Target, thioredoxin: MAETGAEIQAVTDAEFESIVLKADRPVLVDFWAAWCGPCRMIAPIVEQLHGELGDKVTVMKMDIDENPATPISLGIASIPTVIIFKDGKPADRTVGYRPNMKGDLKAKLEALISPA

Starting nanobody, numbered sequentially along its chain: QVQLQESGGGLVQPGGSLRLSCAASGFKIIDNYVYWVRQAPEKGLEWVSTIYPKGGNVYYADSVKGRFTVSRDNAKNTLYLQMNSLKPEDAAQYYCAKFGKDNEEGFKLYRGQGTQVTVSS

Here is the predicted structure of the unmutated complex.
Amino acid sequence: MAETGAEIQAVTDAEFESIVLKADRPVLVDFWAAWCGPCRMIAPIVEQLHGELGDKVTVMKMDIDENPATPISLGIASIPTVIIFKDGKPADRTVGYRPNMKGDLKAKLEALISPA
Amino acid sequence: QVQLQESGGGLVQPGGSLRLSCAASGFKIIDNYVYWVRQAPEKGLEWVSTIYPKGGNVYYADSVKGRFTVSRDNAKNTLYLQMNSLKPEDAAQYYCAKFGKDNEEGFKLYRGQGTQVTVSS
Repeated sequence: MAETGAEIQAVTDAEFESIVLKADRPVLVDFWAAWCGPCRMIAPIVEQLHGELGDKVTVMKMDIDENPATPISLGIASIPTVIIFKDGKPADRTVGYRPNMKGDLKAKLEALISPA
Repeated sequence: QVQLQESGGGLVQPGGSLRLSCAASGFKIIDNYVYWVRQAPEKGLEWVSTIYPKGGNVYYADSVKGRFTVSRDNAKNTLYLQMNSLKPEDAAQYYCAKFGKDNEEGFKLYRGQGTQVTVSS
């Protein structure tokens, strides 16, 4: 099997503008914390999206305890929260875990992929 | 039950100082990440400072670094925000806040009612 970086890369407050807001393609960010049990149910979903769409979208995670400035400025009042960014602004926000959320997130990401 | 109560706000001139207090109950400040945040009219919440647990470091937003200082009184379970060299852009409702468990869906940011800081001539 191909060697791929299956692990979702982290983004920090310092990197957020350059990696997420100034990206030239859609970016999905998973906002989480180590003590958040329901956040663990989202992790495999975002890993699958990374595997399926990683050549066309960027998938990141952000620890809100260590990086509070970005989630606070985005109005994140609960976790887990997943936000899709396009062209420097939030395009979609999903709060909480739902069993069918992968399909919904994938469709939203695909709608944001720009034609070449 | 997690509760936070902010106080000490008021009206000051540019360049002035204020000292805010955050009294906590239902948790110990020393054991938790606690934040100072602020909200100007018709704007979102802005992060000001993070206080790490276990007597750890305090971190500040660039916009306030060097002017604002956080201190703790663990015996009273209270945080203080000393604000010096205040500018008009510092005018906001100030809150202390922490994440805590909500229902089965996850965790949410708890904060108090806030305290108003007004900076004008």

All structures and effects on binding described here come from computational prediction, and none was measured in a laboratory.

## Variant 1: F99L

The CDR3 mutation F99L is predicted to bind worse than the starting design, our initial reference. The binder's Phe99 rests against target Trp35 and Ile64, whereas the leucine variant cannot be placed reliably. Leucine is hydrophobic too, so the flat ring may be what matters.

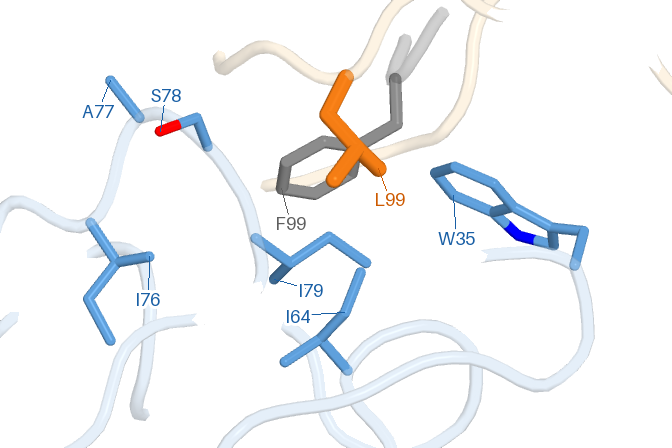
F99L, with the old side chain gray, the new one orange, and target residues, including Trp35 and Ile64, blue. Throughout, dashed lines are the polar contacts of just the one model drawn; only those that persist from model to model count as bonds in the text.

## Variant 2: F99I

With F99I, computed binding goes down. The docking becomes uncertain, leaving no new contacts to interpret. A branched aliphatic chain is probably a poor substitute for a ring beside the indole of target Trp35.

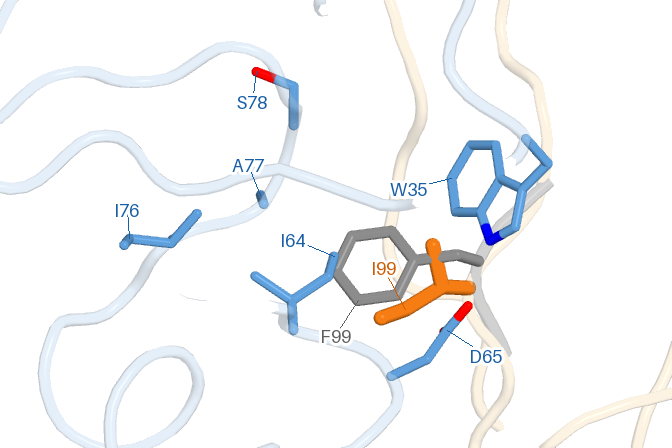
F99I near target Trp35, Ile64 and Asp65.

## Variant 3: F99V

F99V comes out far behind in the prediction. No dependable binding geometry emerges, and valine is plausibly too short to span target Trp35 and Ile64 as phenylalanine does.

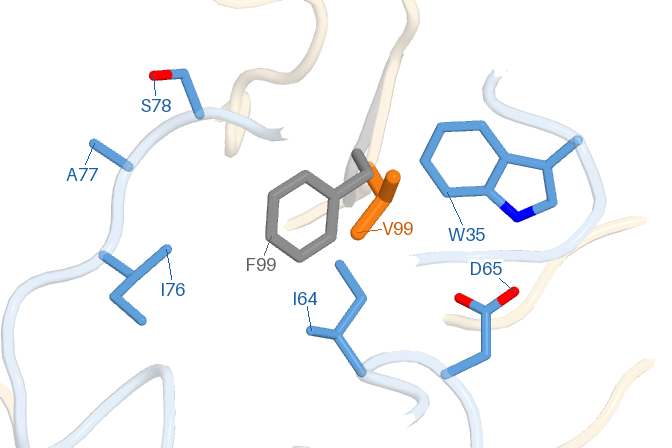
F99V overlaid on the reference pose, with target Trp35 and Ile64.

## Variant 4: F99G

The modelled interface deteriorates with F99G. The side chain that met target Trp35 and Ile64 is gone, and the binder's placement is unclear. Glycine nevertheless costs less than valine, so size alone does not order these results.

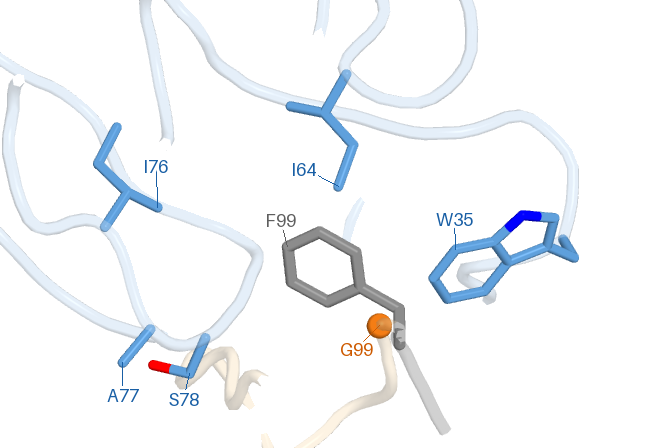
F99G superimposed on the reference pose, near target Trp35 and Ile64.

## Variant 5: E104P

E104P, in CDR3, is predicted to bind far more tightly. Glutamate and proline both only graze target Pro38, so direct contact does not explain the gain. Elsewhere, binder Tyr52 acquires a hydrogen bond to the backbone of target Asp65. Proline restricts backbone rotation and may hold the loop in a shape suited to binding. This variant becomes the reference.

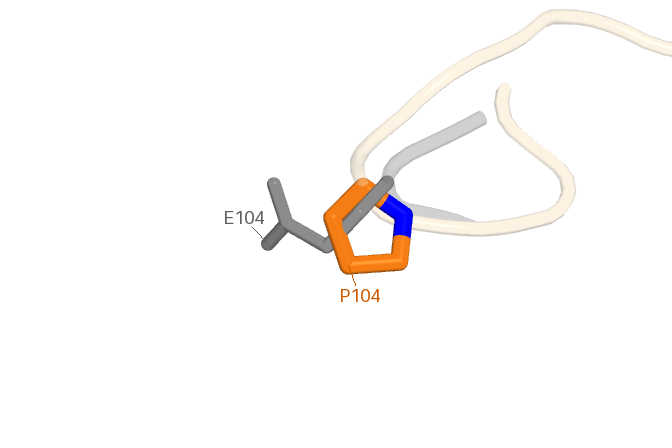
E104P, with no target residue near enough to be drawn.

## Variant 6: Y33E

Computed binding drops sharply with Y33E in CDR1. Binder Tyr33 lies against target Asp65, while the glutamate variant has no trustworthy docking. Losing the ring and bringing a negative charge near the aspartate could both contribute.

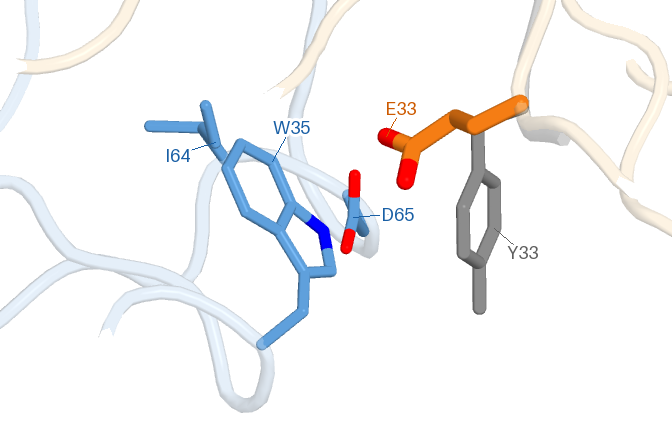
Y33E laid onto the reference pose, with target Trp35, Ile64 and Asp65.

## Variant 7: F99V

On the Pro104 background, F99V is predicted to bind much worse. In this reference Phe99 reaches target Ser78 and Ile79 as well as Trp35 and Ile64. With valine the complex is again uncertain, suggesting that the proline cannot compensate for the missing ring.

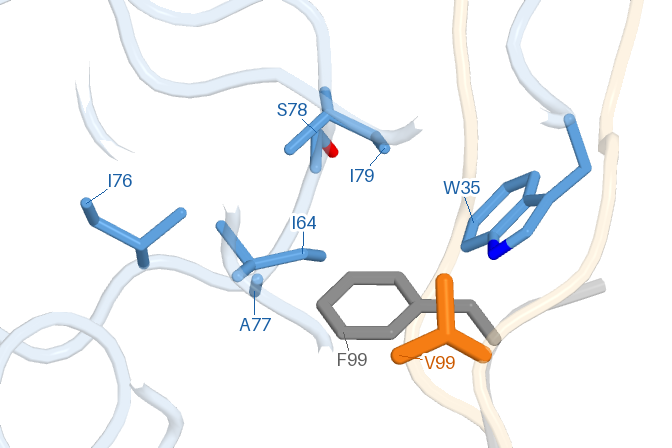
F99V overlaid on the reference pose, among target Trp35, Ile64, Ser78 and Ile79.

## Variant 8: K108Q

The CDR3 mutation K108Q makes the modelled interface deteriorate greatly. Lysine and glutamine alike only brush target Ala77 and Ser78. The visible losses lie elsewhere: binder Val37 no longer meets target Ile72, and binder Tyr52 loses its hydrogen bond. Lys108 may therefore act indirectly, through its charge or the shape of the loop.

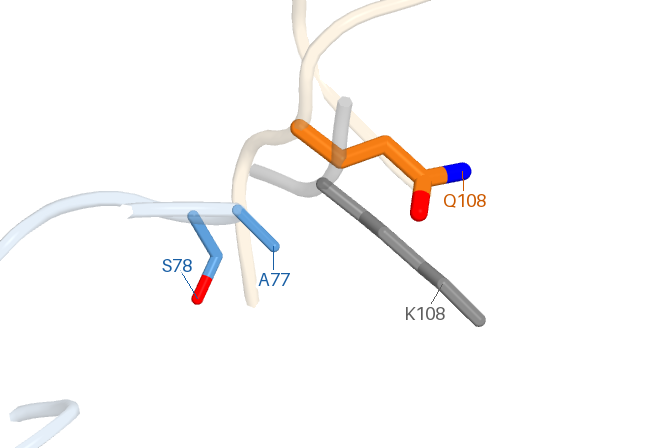
K108Q beside target Ala77 and Ser78.

## Variant 9: F99L

Tested with Pro104 present, F99L falls far behind in the prediction. The ring's contacts with target Trp35, Ile64, Ser78 and Ile79 give way to an unreliable docking, again suggesting that hydrophobicity alone is insufficient.

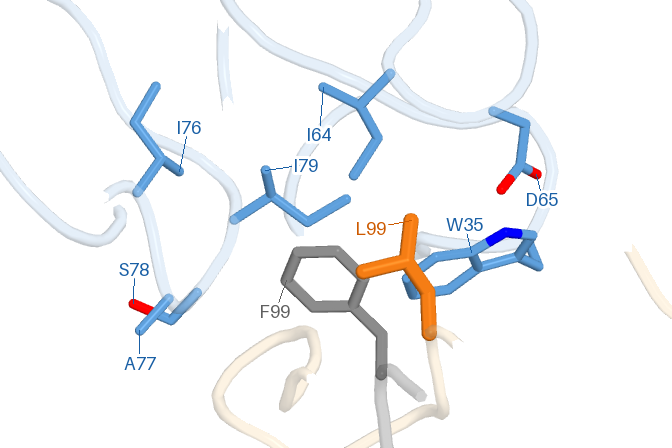
F99L among target Trp35, Ile64, Ser78 and Ile79.

## Variant 10: F107D

F107D, in CDR3, is predicted to bind much more weakly. Binder Phe107 covers target Trp35 and Cys36, and its backbone forms a hydrogen bond with that of target Ile79. The aspartate variant cannot be positioned with confidence. Burying a small, charged group against this nonpolar surface is probably costly.

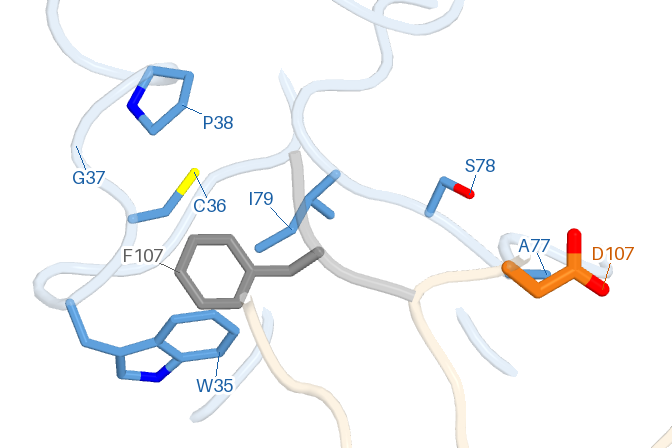
F107D superimposed on the reference pose, with target Trp35, Cys36, Pro38 and Ile79.

## Variant 11: K108E

With K108E, computed binding goes down steeply. Contact with target Ala77 and Ser78 stays marginal, and binder Tyr52 again loses its bond to target Asp65. Since neutral and acidic replacements both do badly, lysine's positive charge may matter, although the local contacts do not show why.

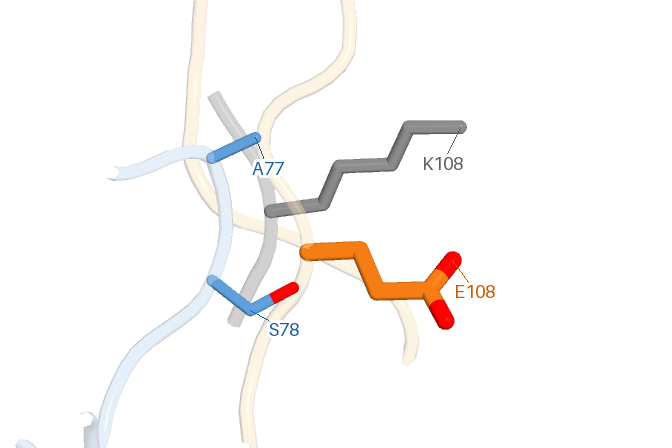
K108E next to target Ala77 and Ser78.

## Variant 12: F99M

F99M is predicted to bind far worse. No reliable arrangement replaces the packing of Phe99 against target Trp35, Ile64, Ser78 and Ile79. Methionine is long and nonpolar, but its flexible chain apparently cannot stand in for a rigid aromatic face.

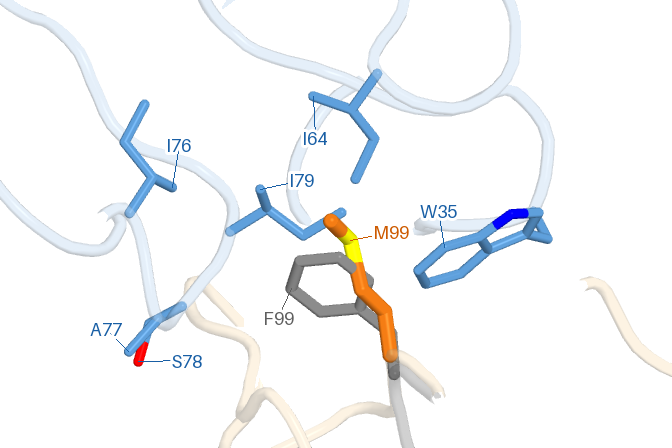
F99M laid onto the reference pose, near target Trp35, Ile64 and Ile79.

## Variant 13: E105F

The modelled interface improves with E105F in CDR3. Glutamate only skims target Pro38, Ile79 and Pro80, whereas phenylalanine settles against target Tyr97. A ring likely suits these largely nonpolar surroundings better than a carboxylate. The hydrogen bond from binder Tyr52 disappears here too, so its loss alone is unlikely to explain the Lys108 results. The reference now carries E104P+E105F.

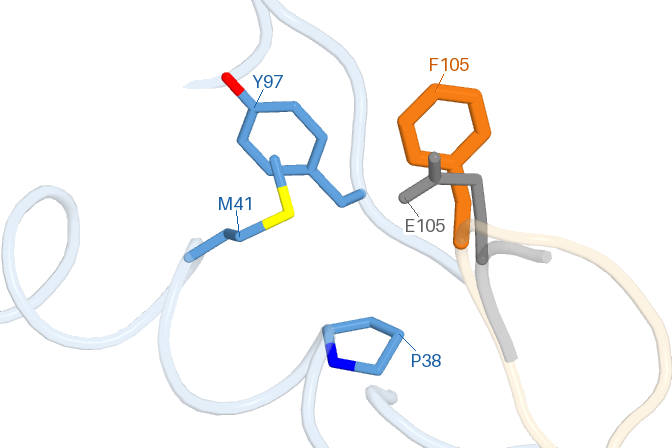
E105F with target Pro38, Met41 and Tyr97.

## Variant 14: F105L

F105L sends computed binding sharply down. Where phenylalanine lay against target Tyr97, leucine makes only glancing contact with that residue, Pro38 and Pro80. Binder Tyr33 also loses its packing against target Trp35. The benefit at position 105 thus seems to require more than removing a negative charge.

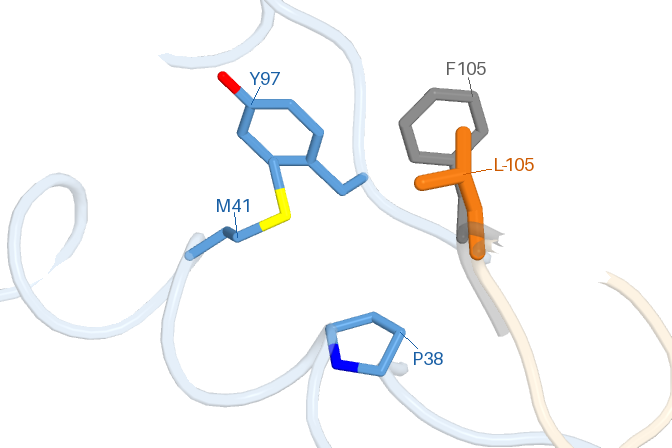
F105L near target Pro38, Met41 and Tyr97.

## Variant 15: F99L

Added to E104P+E105F, F99L is predicted to bind much more weakly. This time leucine can be placed: it keeps contact with target Trp35, Ile64 and Ile79 but loses Ser78. It appears to occupy the same site while filling it less completely.

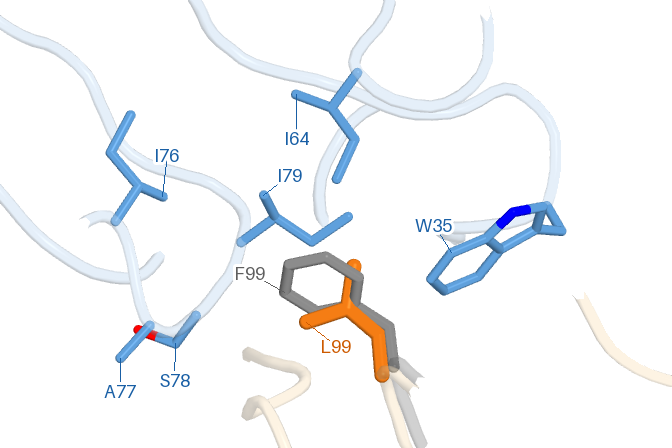
F99L beside target Trp35, Ile64, Ser78 and Ile79.

## Variant 16: Y35K

Y35K, in the binder's CDR1, comes out ahead in the prediction. Tyrosine forms a hydrogen bond with target Asp65 and leans on Pro68. Lysine gives up that packing but makes a salt bridge with Asp65, and the charge pairing plausibly outweighs the lost contact. The reference becomes Y35K+E104P+E105F.

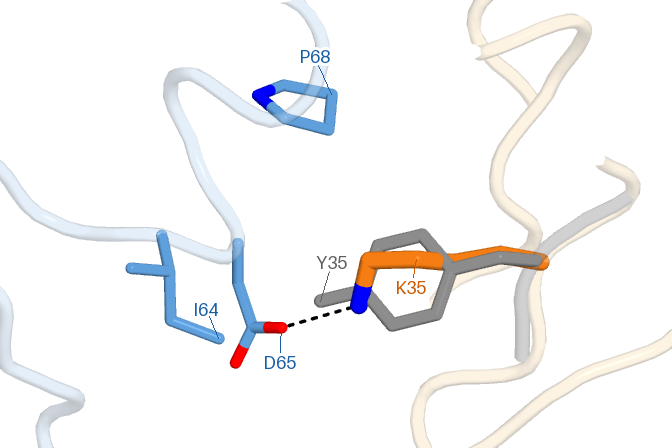
Y35K with target Ile64, Asp65 and Pro68.

## Variant 17: F105V

With F105V, the modelled interface deteriorates severely. Phe105 in this reference engages both Met41 and Tyr97 of the target, while valine merely grazes Pro38 and Pro80. Like leucine, it seems to lack the reach and broad face this patch calls for.

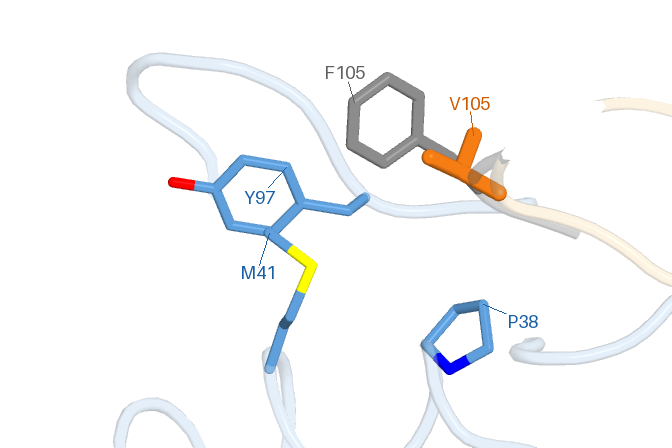
F105V alongside target Pro38, Met41 and Tyr97.

## The resulting design

The best design of the series is variant 16, Y35K+E104P+E105F. It is predicted to bind far better than the starting nanobody, and its interface is modelled with confidence.

Final sequence: QVQLQESGGGLVQPGGSLRLSCAASGFKIIDNYVKWVRQAPEKGLEWVSTIYPKGGNVYYADSVKGRFTVSRDNAKNTLYLQMNSLKPEDAAQYYCAKFGKDNPFGFKLYRGQGTQVTVSS

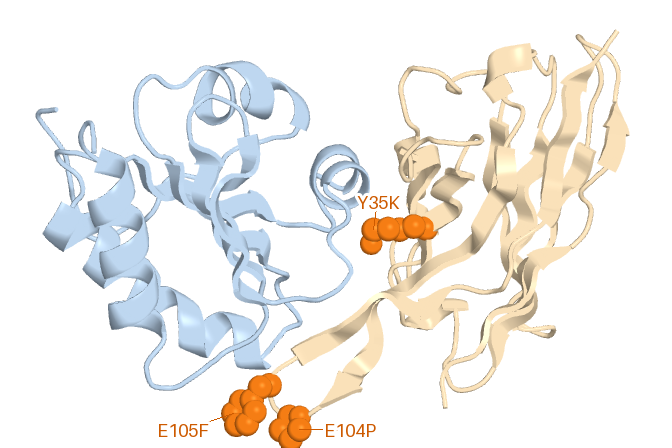
The final complex, with the target pale blue, the binder pale orange, and side chains that differ from the start as orange spheres.

## What thioredoxin asks of a binder

The predictions favor an aromatic CDR3 spread over the target's nonpolar surface. Binder Phe99 meets target Trp35, Ile64, Ser78 and Ile79; Phe105 meets target Met41 and Tyr97; and Phe107 covers target Trp35, Cys36 and Pro38. Backbone hydrogen bonds join binder Phe107 to target Ile79 and binder Leu109 to target Ala77. In the same loop, Pro104 and Lys108 are preferred despite making little direct contact.

In CDR1, the models favor the ring of Tyr33 against target Trp35 and Asp65, with a positively charged Lys35 to pair with that aspartate. Framework Val37 and Trp47 add hydrophobic contact around target Ile72, although no variant tests them.

The changes to avoid, according to the predictions, are aliphatic residues at binder positions 99 and 105, glycine at 99, acidic residues in place of the rings at 33, 105 and 107, and removal or reversal of the positive charge at 108.